Stepwise substitutions in a minibinder against an R3H domain-containing protein

The starting design was an 86-residue helical minibinder that lay against its target, an R3H domain-containing protein from Acanthopleuribacteraceae, mainly through its first helix. All structures and binding effects described here were computed, not measured.

Target sequence: MTESIQMASAEVELLESTLRGLLEQLELTVELETEISENAVYFNIVGDDQEYFQHNRGELLRDMTYLLHTLHRKAFPESENDVKVDAGNLVRDKERELCDMAMSAAQRAMDTGKEVLMAPLNPYERRIVHMALQEHDHLETESMGEGHLKRIAIRQVNTSEVAADEV

Starting binder: SILKLLFLRLFRRFAEAVLDKKGEKGEELEDILEEFDEALDEFEEFEEFEDDDDDEDDKREEKFDEHLDKIIDPLMKRIRKVRRSR

Co-folded model of the target and the binder:
Amino acid sequence: MTESIQMASAEVELLESTLRGLLEQLELTVELETEISENAVYFNIVGDDQEYFQHNRGELLRDMTYLLHTLHRKAFPESENDVKVDAGNLVRDKERELCDMAMSAAQRAMDTGKEVLMAPLNPYERRIVHMALQEHDHLETESMGEGHLKRIAIRQVNTSEVAADEV
Amino acid sequence: SILKLLFLRLFRRFAEAVLDKKGEKGEELEDILEEFDEALDEFEEFEEFEDDDDDEDDKREEKFDEHLDKIIDPLMKRIRKVRRSR
Repeated sequence: MTESIQMASAEVELLESTLRGLLEQLELTVELETEISENAVYFNIVGDDQEYFQHNRGELLRDMTYLLHTLHRKAFPESENDVKVDAGNLVRDKERELCDMAMSAAQRAMDTGKEVLMAPLNPYERRIVHMALQEHDHLETESMGEGHLKRIAIRQVNTSEVAADEV
Repeated sequence: SILKLLFLRLFRRFAEAVLDKKGEKGEELEDILEEFDEALDEFEEFEEFEDDDDDEDDKREEKFDEHLDKIIDPLMKRIRKVRRSR
């Protein structure tokens, strides 16, 4: 029972059929790669016309993702599953780059014993960094600053100390 | 109804991508974007009065869908034509 299960097929079918309908209406030469996980579905638009979705740093992809989120919440209000739309791995590659930057900053914190402060990040980017480092026993992370752009401080901590008293 | 607004905004962003990709400076693409903006204004106006939980809600939704199709289909045809041109 506690094993990983894939996202329910009814939820995926609704989201995928909606996305395919949109793509057909645009009459683009693209294919859709679908990746289903325990609590999310990832759609990757690939093909000759994928570049239209990569335009302006992926603005269209964010709008498509928000639309699918909205549809999903209305159709499955009890579900906490997630959906993301990508094209040519634009979003996934950006996230991977951010994870790599977080790992590099963490290594510097470990090597020097000093706090390392990352460049200002928006809330989504900060979540990616926190998730990238969350299983590291020797690190703690803290968002610092004010507003929508904050920096993450990365510090080395004792091996057995976990932030149970984090404030 | 919120979904219809999101669809319309999405199509407008696609039109922007076509314009920028083509490097189009023609009035045709700017006219298309303006017509999308007018459609957004009309749909948002209908959205404000659409607040119901009965059978009228389904019928009103169908009328909005028909209205959007009459506006969106010609605009999408024009966008496709521009996209396929050199």

Along helix 1, binder Leu3, Leu6, Phe7, Leu10, Phe11 and Phe14 covered a largely nonpolar target surface, while Arg13, Asp20 and Lys21 made polar contacts. Arginines in helix 3 reached the target around Glu27. Each step changed the binder and was compared with the parent sequence, the best design up to then.

The first step was D20E+K22L. Asp20 had hydrogen-bonded to target His55, while Lys22 had no steady partner. The predicted effect was much weaker binding. The variant could not be placed reliably on the target. A longer acid may have fitted His55 poorly, but either substitution could have been responsible.

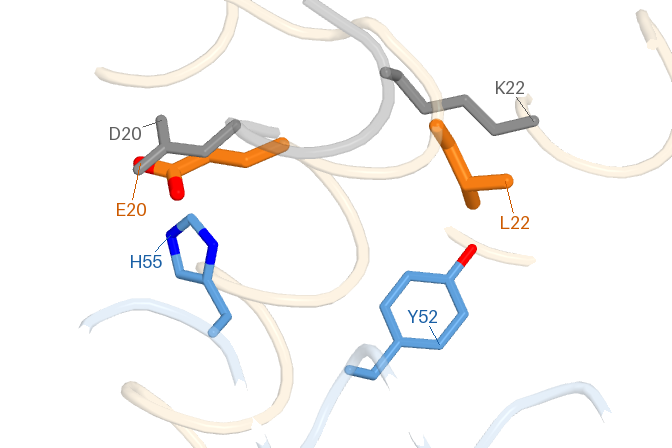
D20E+K22L overlaid on the parent's pose near target Tyr52 and His55, with old side chains gray, new ones orange and target residues blue. These views use one predicted model apiece and draw its polar contacts as dashes; the text counts only contacts that most of the models share.

Next came A17F+V18I+R80K. Ala17 had rested on target Tyr52 and His55, Val18 on Tyr52, and Arg80 had bonded to the target at Gln25's backbone and Glu27. The variant lost much of its predicted affinity. No dependable complex emerged, perhaps because two enlarged side chains crowded Tyr52.

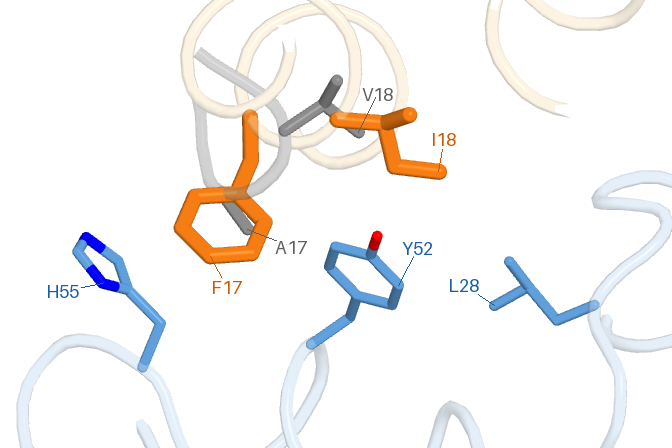
A17F+V18I beside target Leu28, Tyr52 and His55.

A17V+E24G+R83V changed Ala17 again, along with the noncontacting Glu24 and with Arg83, which had hydrogen-bonded to the backbone of target Leu26 and Glu27 and lain against Leu28 and Tyr52. These substitutions enhanced predicted affinity and entered the parent sequence. Val17 kept both aromatic partners, Val83 only grazed the target, and binder Leu10 gained target Leu22. Valine may have filled position 17 more snugly, though its contribution was not isolated.

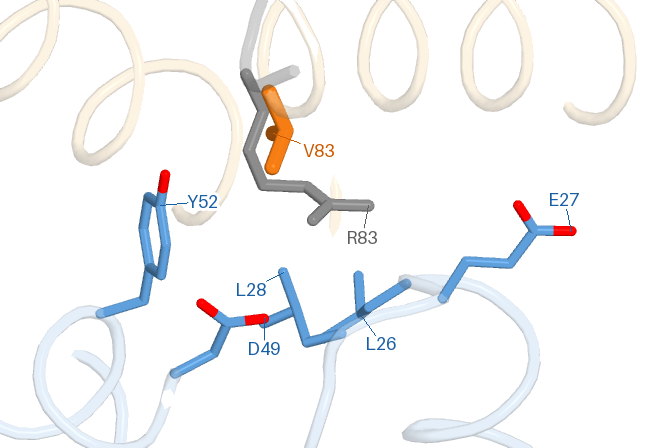
R83V near target Leu26, Glu27, Leu28, Asp49 and Tyr52.

E35Q+L40I altered two helix 2 residues with no lasting target contact. Computed binding was tighter, and both were kept. The new residues also stayed off the interface, so contacts did not explain the gain.

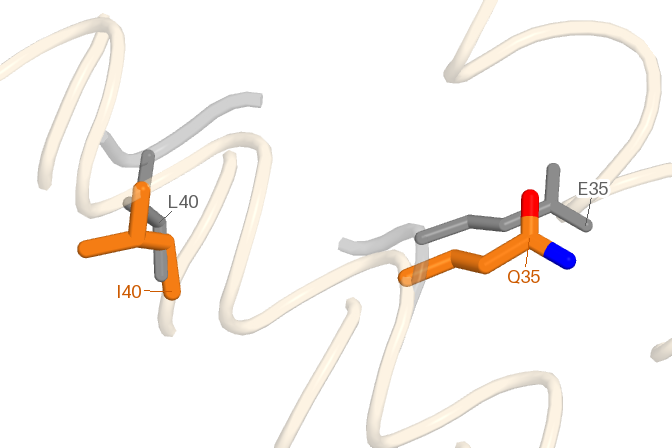
E35Q+L40I, with no target residue close enough to draw.

In F14I+V17I, the outgoing Phe14 had touched target Leu26, Leu28 and Tyr52, and Val17 had touched Tyr52 and His55. The variant was predicted to bind far worse. Ile17 retained its partners, but Ile14 reached only Leu26 and Leu60, and binder Asp20 came away from His55. Isoleucine apparently could not span the space that the ring had covered.

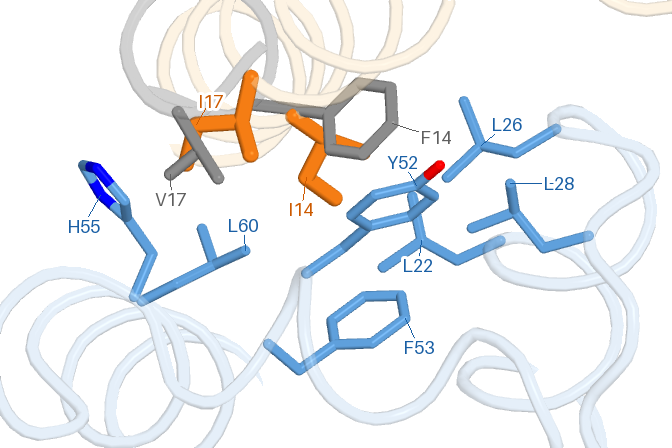
F14I+V17I among target Leu22, Leu26, Leu28, Tyr52, Phe53, His55 and Leu60.

R9I+R84K replaced Arg9, which had no regular partner, and Arg84, which had a salt bridge to target Glu27. The parent sequence was predicted to be matched as a binder, and it stayed. Ile9 brushed target Asp63 and Lys84 preserved the bridge, suggesting that either positive side chain would serve.

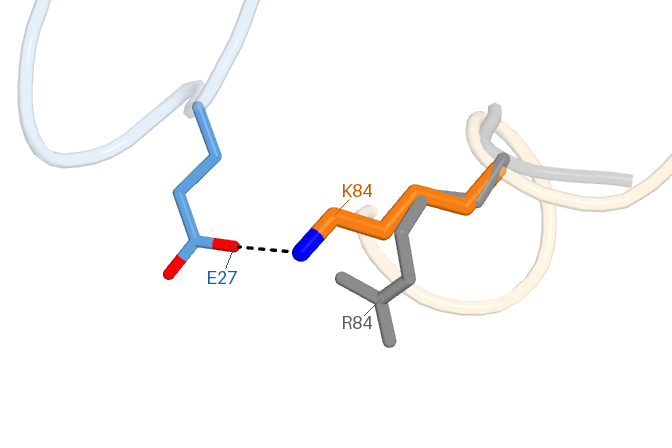
R84K beside target Glu27.

F7E+F14E+V18A removed side chains that had met target Leu22 and Leu67 (Phe7), Leu26, Leu28 and Tyr52 (Phe14), and Tyr52 (Val18). Binding was expected to become much weaker. No convincing arrangement was found, plausibly because burying two carboxylates against leucines costs them their water without supplying a countercharge.

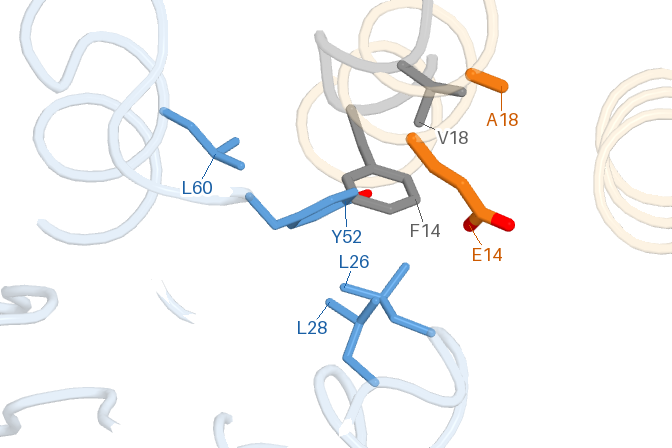
F14E+V18A near target Leu26, Leu28, Tyr52 and Leu60.

L10I+K21Y+K22F followed. Leu10 had contacted target Leu22, Leu60, Asp63 and Met64; Lys21 had paired with Glu51 and leaned on Tyr52 and His55; Lys22 had skimmed Tyr52. The variant kept about the same predicted affinity and was not adopted. Ile10 traded Leu60 for Leu67, Tyr21 hydrogen-bonded to Glu51's backbone, and Phe22 remained marginal. New contacts, including a salt bridge from binder Arg86 to target Asp49, may have offset those lost.

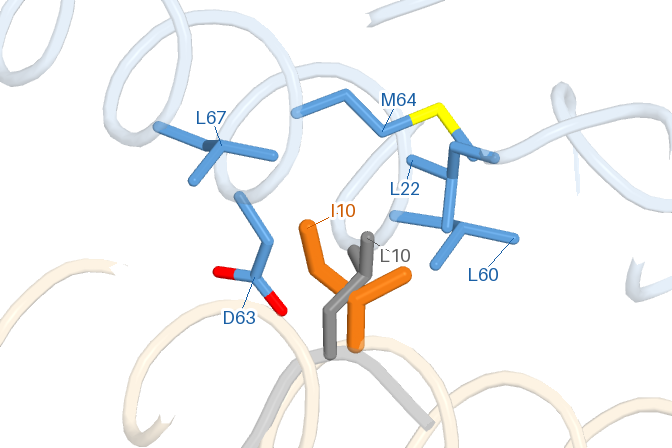
L10I among target Leu22, Leu60, Asp63, Met64 and Leu67.

L3F+V17L+V83P changed Leu3, which had sat on target Thr70, Leu71 and Lys74, Val17 on Tyr52 and His55, and Val83 at the fringe of Leu28 and Tyr52. These substitutions sharply reduced predicted affinity. The variant had no trustworthy placement; leucine may have been too large at 17, or proline may have disrupted helix 3.

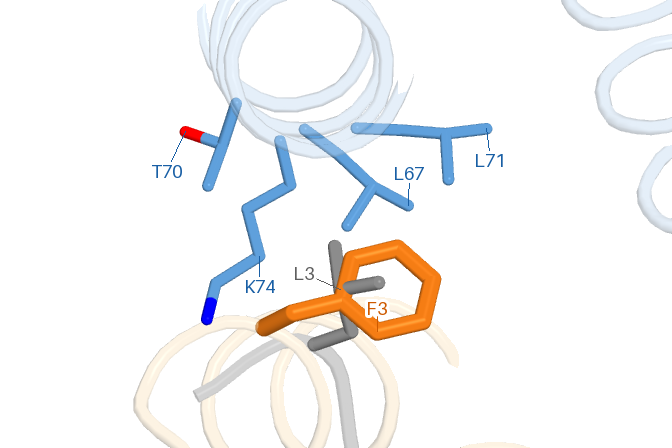
L3F near target Leu67, Thr70, Leu71 and Lys74.

F14L+R84K revisited the ring on target Leu26, Leu28 and Tyr52, and the bridge to Glu27. Computed binding was far weaker. Lys84 held the bridge, but Leu14 touched only Leu26 and Phe53, and binder Asp20 again left His55. Since R84K had been tolerated earlier, losing the ring was the likelier cause.

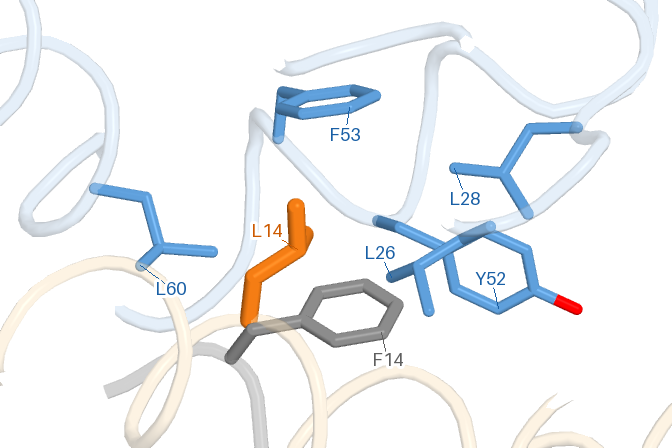
F14L among target Leu26, Leu28, Tyr52, Phe53 and Leu60.

L3F+R80P replaced Leu3, on target Thr70, Leu71 and Lys74, and Arg80, which had bonded to the backbone of target Gln25, touched Leu26 and paired with Glu27. The variant was expected to bind about equally, leaving the parent sequence in place. Phe3 kept the same partners, Pro80 merely touched Glu27, and binder Asp20 lost its hydrogen bond. This tolerance suggested that the earlier L3F variant had suffered from its other substitutions.

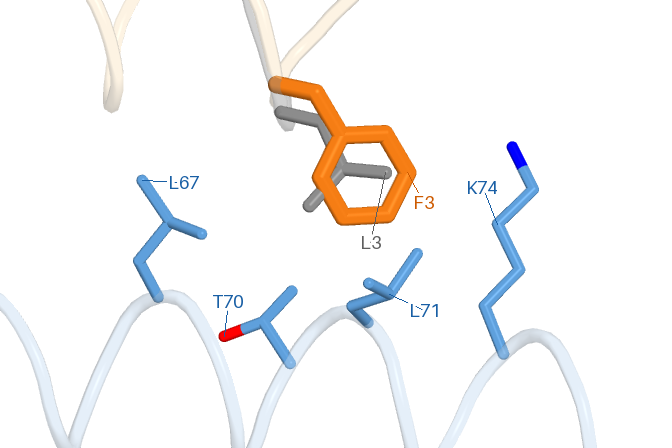
L3F beside target Leu67, Thr70, Leu71 and Lys74.

K21I+R80S took away two residues with salt bridges, Lys21 to target Glu51 and Arg80 to Glu27. The prediction put the variant level with the parent sequence, which was retained. Ile21 lay on Tyr52 and His55, and Ser80 touched Glu27. The bridges seemingly added little, as is common for ion pairs exposed to water.

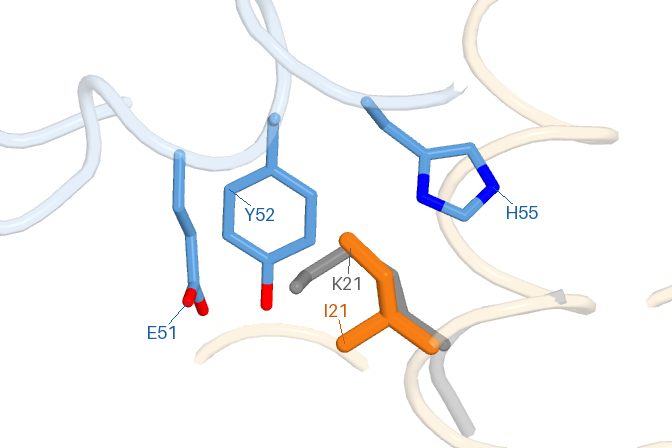
K21I near target Glu51, Tyr52 and His55.

F7L+E45A+R84K changed Phe7, on target Leu22 and Leu67, the noncontacting Glu45, and Arg84, paired with Glu27. The predicted effect was stronger binding, and this became the parent sequence. Leu7 kept only Leu67, Ala45 stayed clear, and Lys84 both paired with and packed against Glu27. Position 7 apparently needed no ring, but the contacts left the gain unexplained.

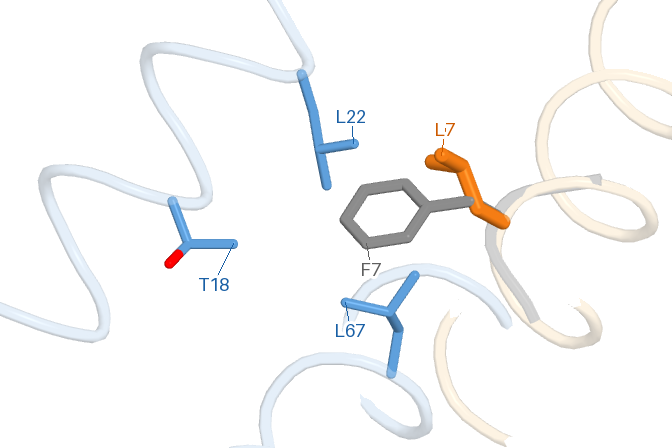
F7L near target Thr18, Leu22 and Leu67.

F11N+R13N+F14I replaced Phe11, on target Gln25 and Leu26, Arg13, bridged to Glu59 and Asp63, and Phe14, on Leu26, Leu28 and Tyr52. The variant lost predicted affinity heavily. No credible complex formed, presumably because nonpolar coverage and charge pairing were removed together.

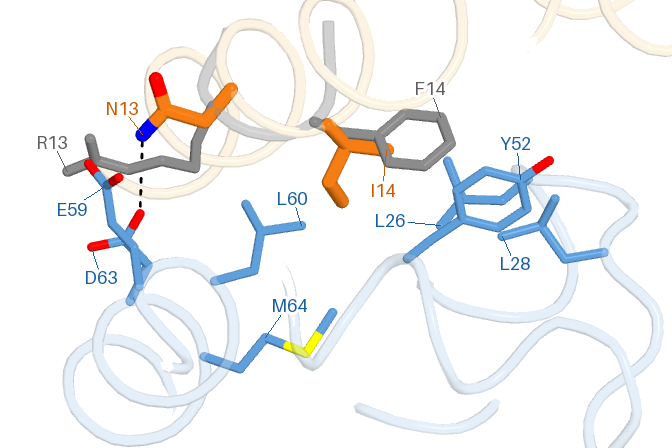
F14I+R13N among target Leu26, Leu28, Tyr52, Glu59, Leu60, Asp63 and Met64.

L7I+F14V exchanged Leu7, on target Leu67, and Phe14, with its usual three partners. The pair greatly reduced predicted affinity. Ile7 touched both Leu22 and Leu67, but Val14 reached only Leu26 and Leu60, and binder Asp20 lost His55. The recurring pattern suggested that Phe14 helped seat this end of the helix.

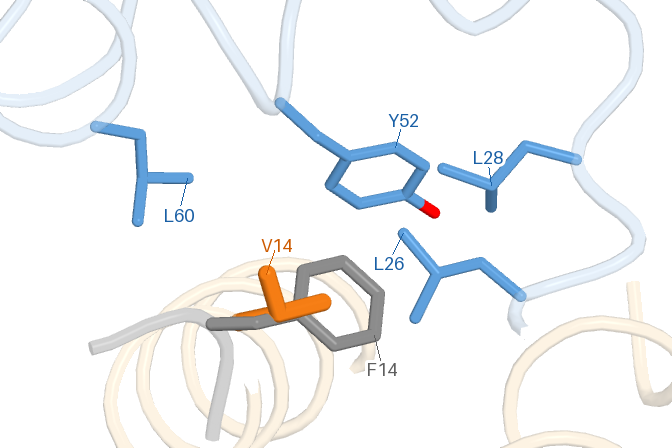
F14V near target Leu26, Leu28, Tyr52 and Leu60.

G23P+D58E altered a loop glycine and a helix 3 aspartate, neither in steady contact with the target. Computed binding was tighter, and both were carried forward. Neither made a new contact. Proline may have stiffened the loop, and glutamate generally suits helices better than aspartate, but any such benefit was indirect.

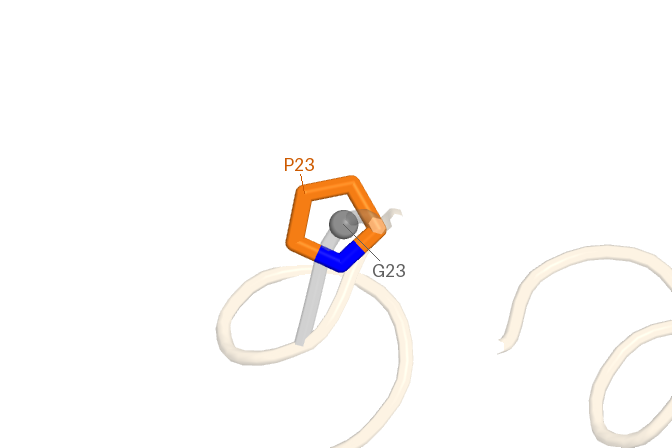
G23P, with no target residue close enough to draw.

That variant was the best overall, with a confidently modelled interface and far better predicted binding than the start. It carried F7L+A17V+G23P+E24G+E35Q+L40I+E45A+D58E+R83V+R84K.

Final binder: SILKLLLLRLFRRFAEVVLDKKPGKGEELEDILEQFDEAIDEFEAFEEFEDDDDDEDEKREEKFDEHLDKIIDPLMKRIRKVVKSR

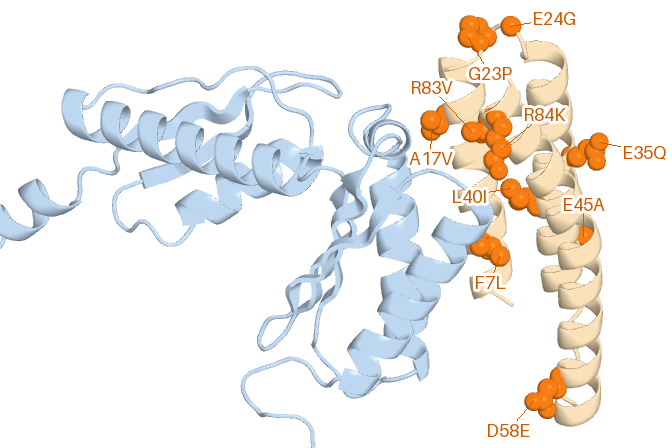
The final complex, with the target pale blue, the binder pale orange and side chains that differ from the start as orange spheres.

For this target, the predictions favored nonpolar side chains at binder positions 3, 6, 7, 10 and 11, covering the surface around target Leu26, Leu60, Met64, Leu67 and Leu71. Above all they favored phenylalanine at 14, against target Leu26, Leu28 and Tyr52: every variant without it fared far worse, although each carried other substitutions. Position 17 appeared to suit a small residue such as valine, since phenylalanine, isoleucine and leucine occurred only in much poorer variants.

Among polar contacts, the best design kept Arg13 facing target Glu59 and Asp63, Asp20 at His55, and a positive charge at 84 for Glu27, though none was tested alone. Positions 21 and 80 were forgiving, and changes away from the interface also improved the predictions. What they argued against was shrinking position 14, crowding position 17, and putting charged or polar groups in place of the nonpolar residues of helix 1.